# Nanobody substitutions against a bacterial O-acetyl-ADP-ribose deacetylase

Target, bacterial O-acetyl-ADP-ribose deacetylase: MLEACRRLGGCPTGEARLTEGYLLPARYVIHTVGPVWQGGDCGEPALLAACYRNSLALAARQGVASIAFPAISCGVYGYPLEAACALAVTTLRHWLSGCDHPLLEVRLVAFDALALRAYQRALEA

Starting nanobody, numbered sequentially along the chain: QVQLVESGGGLVQAGGSLRLSCAASERDILVIRMGWFRQAPGKEREFVAAIRMEDGITDYADSVKGRFTISRDNNKNTISLQMNSLKPEDTAVYYCAAIVIRASPTAVVSYDHWGQGTQVTVSS

The predicted pose of the binder on its target:
């Protein structure tokens, strides 16, 4: 994910910022700060969903055809993996079903087998 | 990765009909919308029709409304385009496209969000 942008943004949790990807294979890089897991009663699900929605909105404004996400908040930030993956898929499904966006593909990048299986289950639900 | 396979194109006389089909065969995807675009020689690719896979809501270009019908087939991630009252100006390569959510072990950008296309030729 866009861990580097925490320094750049004072980026409030749930918000996203876009920069150019100059030396990267991607045309642009979107910086977003996911919630630190505090047990689920501190607004973490809404903030995580906002990360996905705000990033999608920025990507759509730029006219890009695709975007890739890691599992936001699932590393050191401690968001339970299964719940985070399900929320990501639900948020993306709802947002993409709306009209007037240029995106053709949203990729959920899973760097290990547990994350991949969690996404697979969420995509099938 | 995502493979879109079109079929059903061909040569038909004006006033005739054709049925195009497209299937997305990859696992680990959720298909949000599928649809058709077309490109005639020397022209830009243009939207034809789309359907939202969850609930079947359709959208059509004005030039095909009332003549073309997009539908979801019984097979998962499969759509059809019924093209009636065909006109010579419908002659084009028809491309299937999909909006998808995909799970992947890599962030490498997928290069092929389009089918290979199927030729439709309407003779006068």
């Amino acid at each position: 994910m866009l861990e580097a942008c925490r320094r750049l943004g004072g980026c409030p949790t749930g918000e996203a910022r876009l920069t150019e990807g100059y030396l990267l294979p991607a045309r642009y890089v979107i910086h977003t700060v996911g919630p630190v897991w505090q047990g689920g009663d501190c607004g973490e699900p809404a903030l995580l969903a906002a990360c996905y929605r705000n990033s999608l909105a920025l990507a759509a404004r730029q006219g890009v055809a695709s975007i890739a996400f890691p599992a936001i908040s699932c590393g050191v930030y401690g968001y339970p993996l299964e719940a985070a993956c399900a929320l990501a898929v639900t948020t993306l499904r709802h947002w993409l079903s709306g009209c007037d966006h240029p995106l053709l593909e949203v990729r959920l990048v899973a760097f290990d087998a547990l994350a991949l299986r969690a996404y697979q289950r969420a995509l099938e639900a | 990765q995502v493979q879109l396979v079109e079929s059903g194109g061909g040569l038909v006389q004006a006033g005739g009909s054709l049925r195009l089909s497209c299937a997305a065969s990859e696992r680990d995807i959720l298909v949000i919308r599928m649809g058709w675009f077309r490109q005639a020689p020397g022209k830009e690719r243009e939207f034809v029709a789309a359907i939202r896979m969850e609930d079947g809501i359709t959208d059509y270009a004005d030039s095909v409304k009332g003549r073309f019908t997009i539908s979801r087939d019984n097979n998962k991630n499969t759509i059809s385009l019924q093209m009636n009252s065909l006109k010579p100006e419908d002659t084009a390569v028809y491309y299937c496209a999909a909006i998808v959510i995909r799970a992947s072990p890599t962030a490498v950008v997928s290069y092929d969000h389009w089918g290979q296309g199927t030729q439709v030729t309407v003779s006068s």

Every structure and outcome here is a computed prediction, not a measurement.

Design 1. How does I99L/S104D, in the binder's CDR3, compare with the starting nanobody, the first incumbent? Result: It ranks far worse. Binder D104 keeps the backbone hydrogen bonds to target L108 and A110 and trades serine's hydrogen bond to target R107 for a salt bridge. Binder L99 adds target L96 to its contacts with H101 and L104. These look like gains, but the pose also shifts, and the contacts alone do not explain the drop.

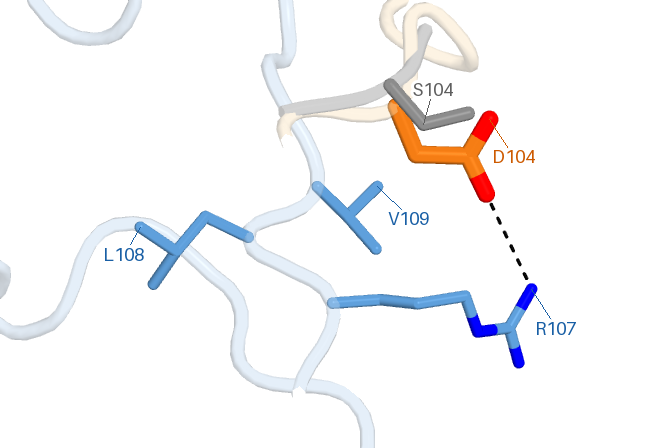
S104D beside target R107, L108 and V109, with the old side chain gray, the new one orange and target residues blue. These views use one predicted model apiece and draw its polar contacts as dashes; a bond that most other predictions lack is treated as absent in the text.

Design 2. What does S104N/T106V do in CDR3? Result: Computed binding goes down sharply, and no reliable pose emerges. In the incumbent, binder S104 hydrogen-bonds to target R107, while binder T106 only grazes target R107 and V109. Both substitutions remove a hydroxyl, but neither can be blamed separately.

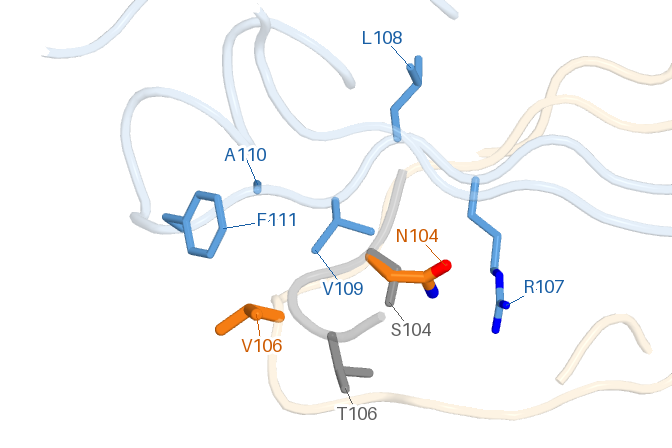
S104N/T106V with target R107 through F111.

Design 3. How does the CDR3 pair S104T/S110I fare? Result: It is expected to hurt badly, and its placement on the target is uncertain. Threonine retains the hydroxyl of binder S104 but adds a branch next to a backbone that pairs with the target's strand, which may be awkward. Binder S110 only brushes target E105 and R107, though a bulkier isoleucine there could also contribute.

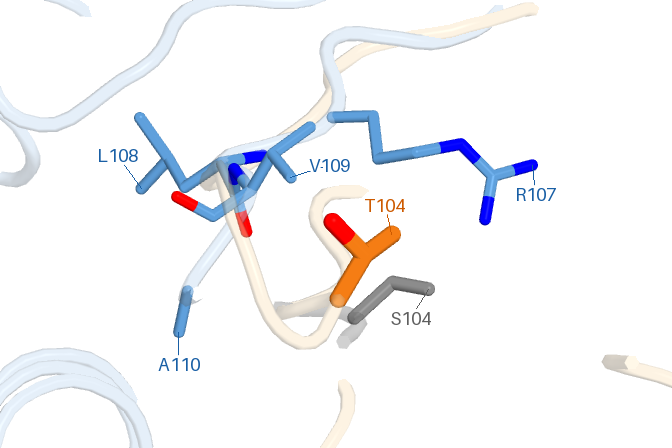
S104T laid onto the incumbent's pose, with target R107 through A110.

Design 4. What follows from A98P/I101V in CDR3? Result: The design is predicted to bind more weakly. Binder I101 nestles among target L92, R93, L96, L108 and L123, a largely hydrophobic pocket between helices and strand. Valine, one carbon shorter, loses R93 and L96, suggesting that it underfills the pocket. Binder position 98 skims target L104 before and after, although proline could constrain the loop.

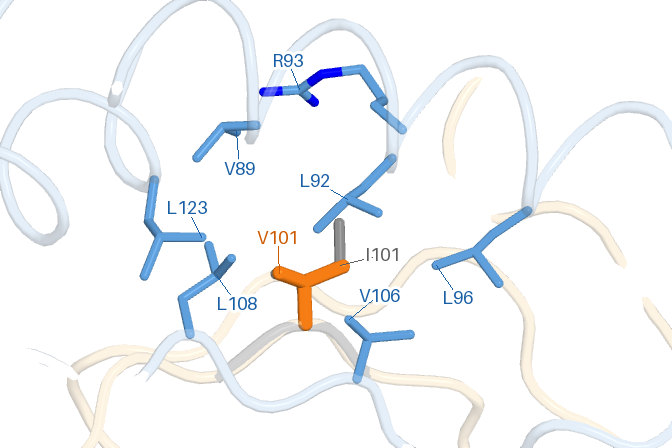
I101V among target V89, L92, R93, L96, V106, L108 and L123.

Design 5. Where does I101L/S104Q, also in CDR3, rank? Result: It ranks worse. Binder L101 gains target V89 and V106 but gives up R93 and L96, the same two that valine lost. Since leucine and isoleucine are equal in size, shape may matter here. Binder Q104 still lies against target R107 but lacks serine's hydrogen bond to it, offering a second possible cause.

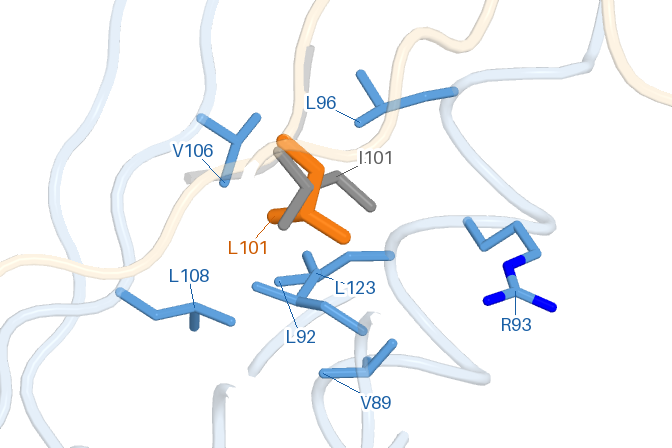
I101L among target V89, L92, R93, L96, V106, L108 and L123.

Design 6. What is the effect of V100R/P105R in CDR3? Result: Computed binding goes up, and this becomes the incumbent. Binder R100 preserves the backbone hydrogen bonds to target L104 and V106 and adds a salt bridge to the acidic E105. Binder P105 made only glancing contact, whereas R105 lies along target A110, D112 and L116 and hydrogen-bonds to the backbone of A110 and F111. Either arginine, or both, could outweigh the packing lost between binder I101 and target R93, and between binder S104 and target R107.

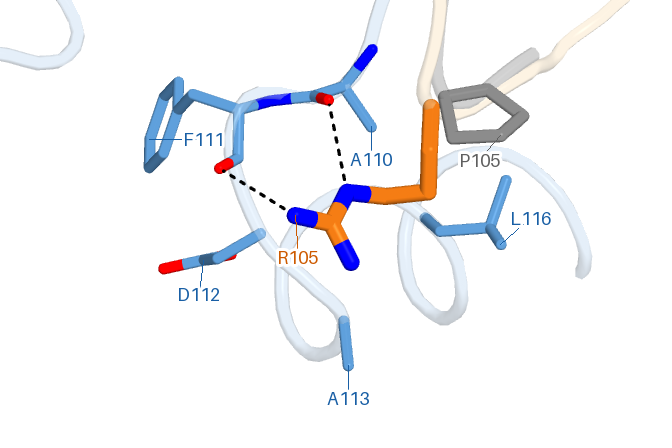
P105R with target A110, F111, D112, A113 and L116.

Design 7. How does I99L/H113I, toward the two ends of CDR3, compare? Result: It ranks far worse, with no dependable pose. In the incumbent, binder I99 rests on target L96 and H101, and binder H113 on target L104. Hydrophobic replacements seem reasonable beside leucines, so these contacts give no clear explanation. I99L has now appeared in two large drops, but never alone.

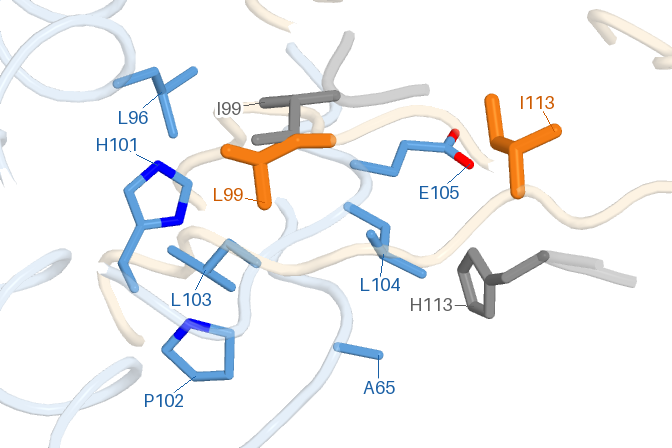
I99L/H113I laid onto the incumbent's pose, with target A65, L96 and H101 through E105.

Design 8. What happens with R105K/T106I in CDR3? Result: Predicted binding falls steeply, and the complex cannot be modelled with confidence. Lysine keeps the charge of binder R105 but lacks the guanidinium group, which can donate several hydrogen bonds where the target backbone at A110 and F111 is available. Isoleucine also replaces the polar binder T106 at the fringe of target R107 and V109, so the cause is unresolved.

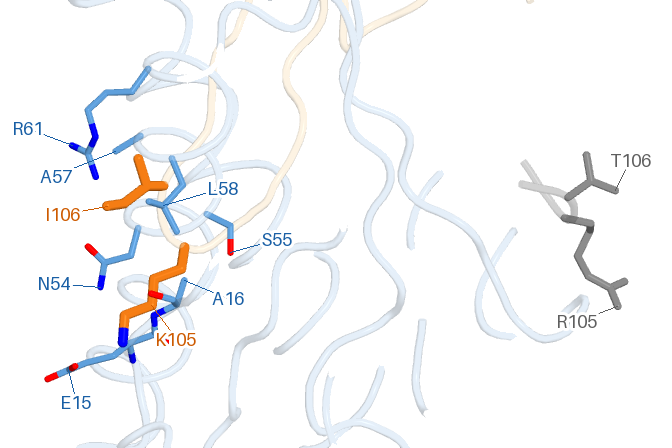
R105K/T106I laid onto the incumbent's pose, with target E15, A16, N54, S55, A57, L58 and R61.

Design 9. What does the CDR3 combination R100G/S104R/V109I do? Result: It is predicted to bind much more weakly. Binder G100 loses the salt bridge and packing with target E105, along with the backbone bond to target L104. Glycine's flexibility may also loosen the paired strand. Binder R104 keeps its backbone bonds but brings positive charge near target R107, which binder I109 only just reaches.

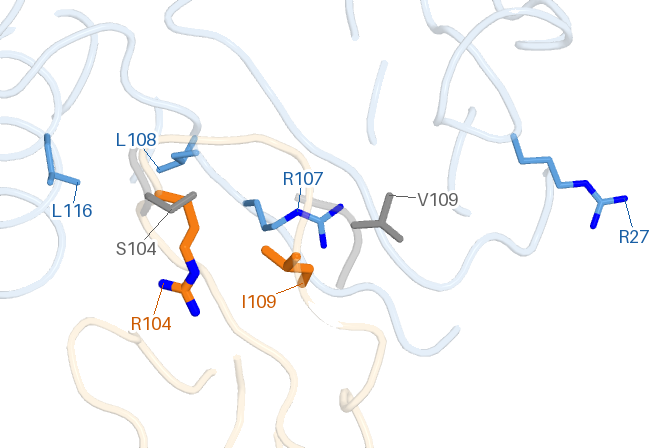
S104R/V109I with target R27, R107, L108 and L116.

Design 10. How does S104E/A107W/V108Q fare in CDR3? Result: It is expected to hurt. Binder E104 forms a salt bridge with target R107, binder W107 spreads over target A68 and V109, and binder Q108 retains valine's backbone bond to R107. However, binder R105 loses its hydrogen bond to target A110. The added bulk may disturb the loop's fit enough to outweigh the new contacts.

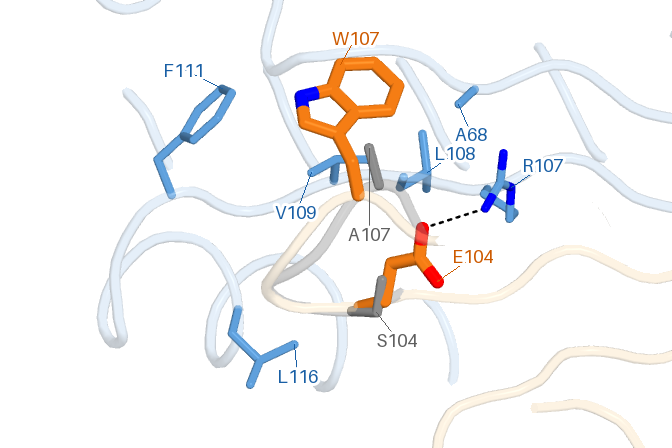
S104E/A107W with target A68, R107, L108, V109, F111 and L116.

Design 11. What comes of L30Y/I32Y in CDR1 together with T106W in CDR3? Result: The design ranks far worse and has no trustworthy pose. In the incumbent, binder L30 touches target R93 and L123, while binder I32 covers target R93, L96 and S97. Aromatic rings may be too large against this helical surface, though tryptophan at the lightly engaged binder position 106 could be responsible instead.

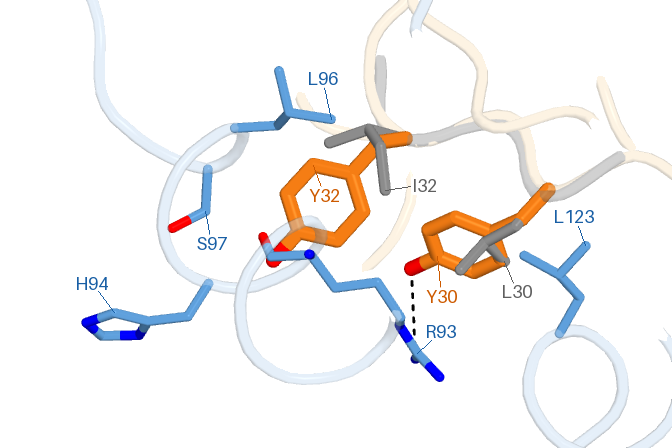
L30Y/I32Y with target R93, H94, L96, S97 and L123.

Design 12. What does R102T/Y111E do in CDR3? Result: The design is predicted to bind more tightly and takes over as incumbent. Binder R102 formed a salt bridge with target E105 but sat close to the like-charged R107. Neutral T102 hydrogen-bonds to both and keeps the backbone pairing with target V106 and L108, plausibly relieving repulsion while binder R100 still pairs with E105. Binder I101 and S104 regain their packing on target R93 and R107, respectively. Binder position 111 has no consistent contact either way, but an indirect contribution remains possible.

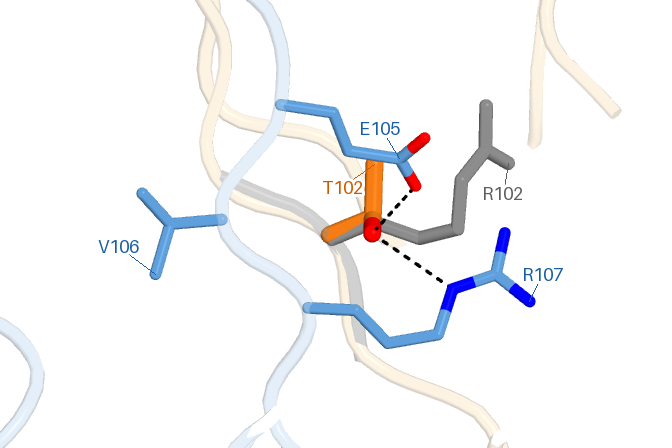
R102T with target E105, V106 and R107.

Design 13. Where does I99Y/S104F/A107W, all in CDR3, stand? Result: It ranks worse. Binder Y99 leaves target L96 and picks up L103 and L104, binder F104 keeps serine's contacts, and binder W107 extends from target V109 to A68 and P70. Meanwhile, hydrogen bonds disappear between binder T102 and target R107, and between binder R105 and target A110. The rings seem to gain surface at the expense of polar contacts.

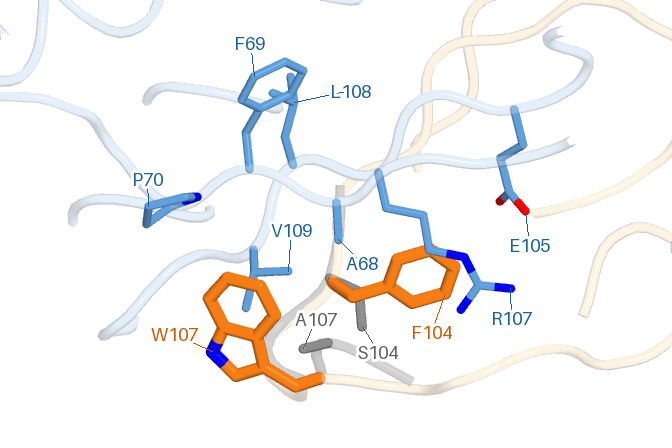
S104F/A107W with target A68, F69, P70, E105, R107, L108 and V109.

Design 14. How does I101Y/R105N in CDR3 affect the prediction? Result: Computed binding drops sharply, leaving the pose in doubt. Tyrosine puts a large ring and a hydroxyl where binder I101 fits among the target's leucines. Asparagine is probably too short to follow binder R105 across target A110, D112 and L116. Two well-connected positions change together, so either could account for the loss.

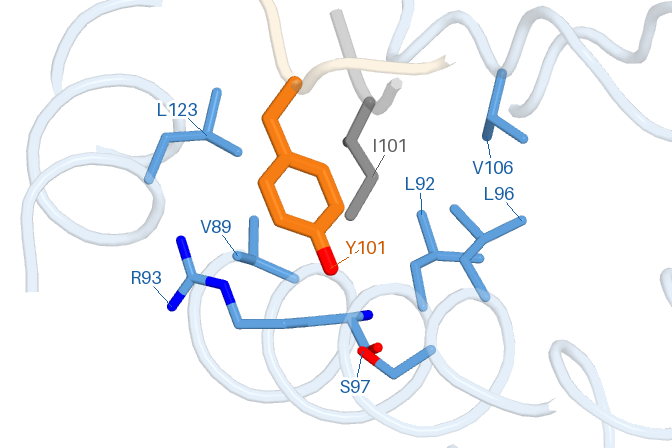
I101Y with target V89, L92, R93, L96, S97, V106 and L123.

Design 15. What is the outcome of S104L/A107H in CDR3? Result: The pair is expected to hurt. Binder L104 and H107 touch the same target residues as their smaller predecessors, including R107 and V109, respectively. Yet binder T102 loses its hydrogen bond to target R107 and its packing on E105, and binder R105 loses its bond to target F111. As in designs 10 and 13, bulk at these two positions appears to unsettle neighboring contacts.

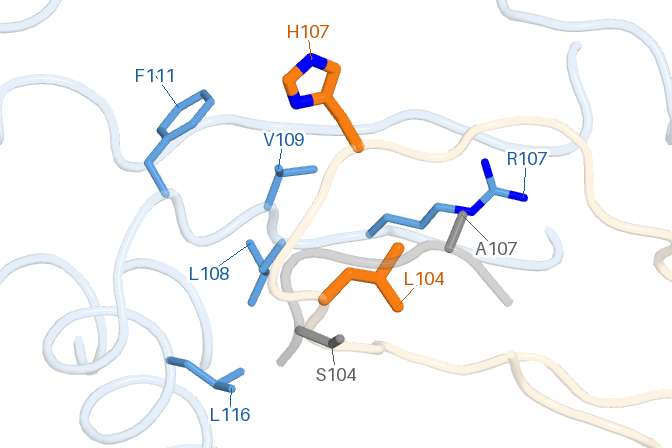
S104L/A107H with target R107, L108, V109, F111 and L116.

Design 16. How does L30V in CDR1 fare with T102W in CDR3? Result: The design ranks far worse. Binder V30 keeps target R93 and adds L123. Binder W102 still hydrogen-bonds to target E105, but now only leans on R107, and the salt bridge from binder R100 to E105 vanishes. Tryptophan may crowd this charged patch. Binder D28 also comes close to the like-charged target E124.

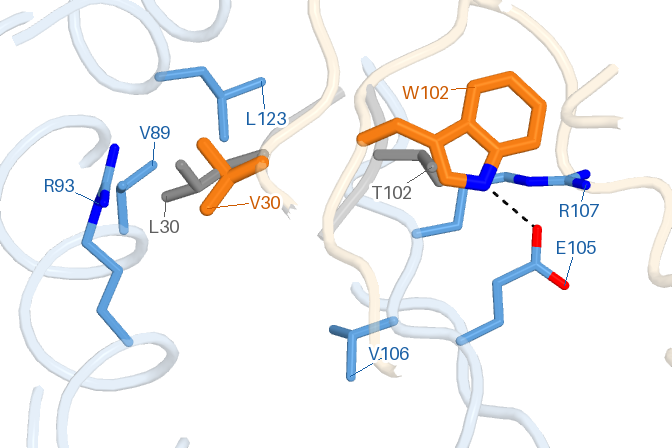
L30V/T102W with target V89, R93, E105, V106, R107 and L123.

Design 17. What follows from R33H in CDR1 with R105Q in CDR3? Result: Computed binding is about unchanged, and the incumbent stays. Binder Q105 retains the packing on target A110, D112 and L116 but loses arginine's hydrogen bonds to the target backbone. Binder H33 bonds to the backbone of target L96 and settles on S97, which R33 scarcely reached, and binder S110 gains a bond to target E105. Gains and losses may cancel, so a positive charge at binder position 105 does not appear indispensable.

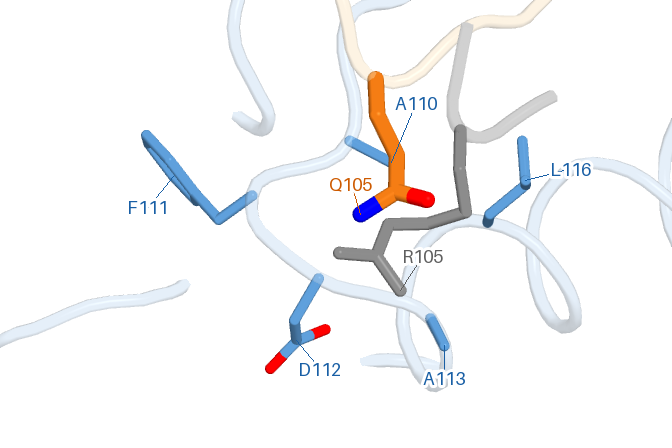
R105Q with target A110, F111, D112, A113 and L116.

Design 18. What does I99V/T106S/V109L do in CDR3? Result: It ranks better and becomes the incumbent. Binder V99 holds the same contacts with target L96 and H101. Binder S106 forms a backbone hydrogen bond to target R107, which threonine only grazed. Binder L109 keeps valine's contacts with target S66, E105 and R107 and reaches on to I67 and A68. Broader coverage of the strands and the extra bond are plausible causes, though no substitution is tested alone.

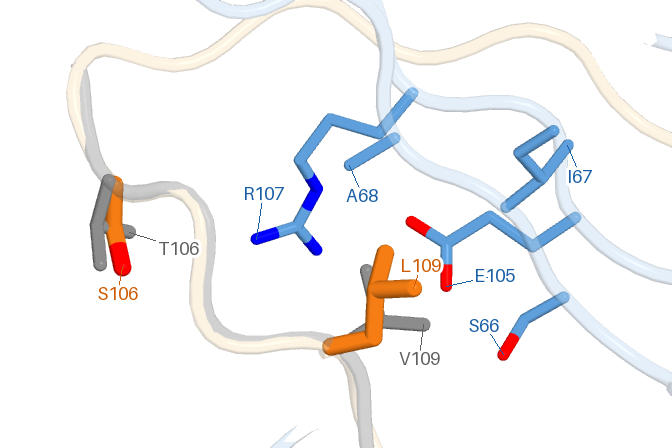
T106S/V109L with target S66, I67, A68, E105 and R107.

Design 18 is the best overall. It carries I99V/V100R/R102T/P105R/T106S/V109L/Y111E and ranks far better than the starting nanobody, with a confidently predicted interface.

Final sequence: QVQLVESGGGLVQAGGSLRLSCAASERDILVIRMGWFRQAPGKEREFVAAIRMEDGITDYADSVKGRFTISRDNNKNTISLQMNSLKPEDTAVYYCAAVRITASRSAVLSEDHWGQGTQVTVSS

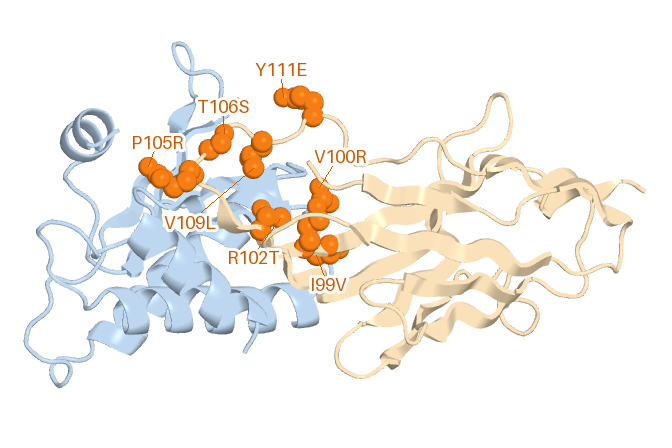
The whole final complex, with the target pale blue, the binder pale orange and side chains that differ from the start as orange spheres.

What does this target want from a binder? The predictions favor a CDR3 whose backbone, at binder positions 100, 102 and 104, pairs with the target from L104 to A110. Along that stretch they favor arginine at binder position 100 for target E105, isoleucine at 101 for the leucine-rich pocket, and a small, neutral hydrogen-bonding residue at 102 between target E105 and R107. Serine is preferred at binder position 104, where every design with a replacement ranks worse, though always alongside other substitutions.

Farther along, the predictions favor a long polar side chain at binder position 105, arginine or possibly glutamine, over target A110, D112 and L116. They also favor small residues at binder positions 106 and 107, and leucine at 109 against target S66 through A68. Compact aliphatic residues at binder positions 30, 32 and 99 cover the helix bearing target R93 and L96, while binder D28, R33 and R52 supply hydrogen bonds to the target's helices.

The predictions disfavor designs with aromatic bulk at these snug positions, glycine in the paired strand, or extra positive charge near target R107. A new salt bridge or a wider contact is not enough when the pose shifts or neighboring hydrogen bonds are lost.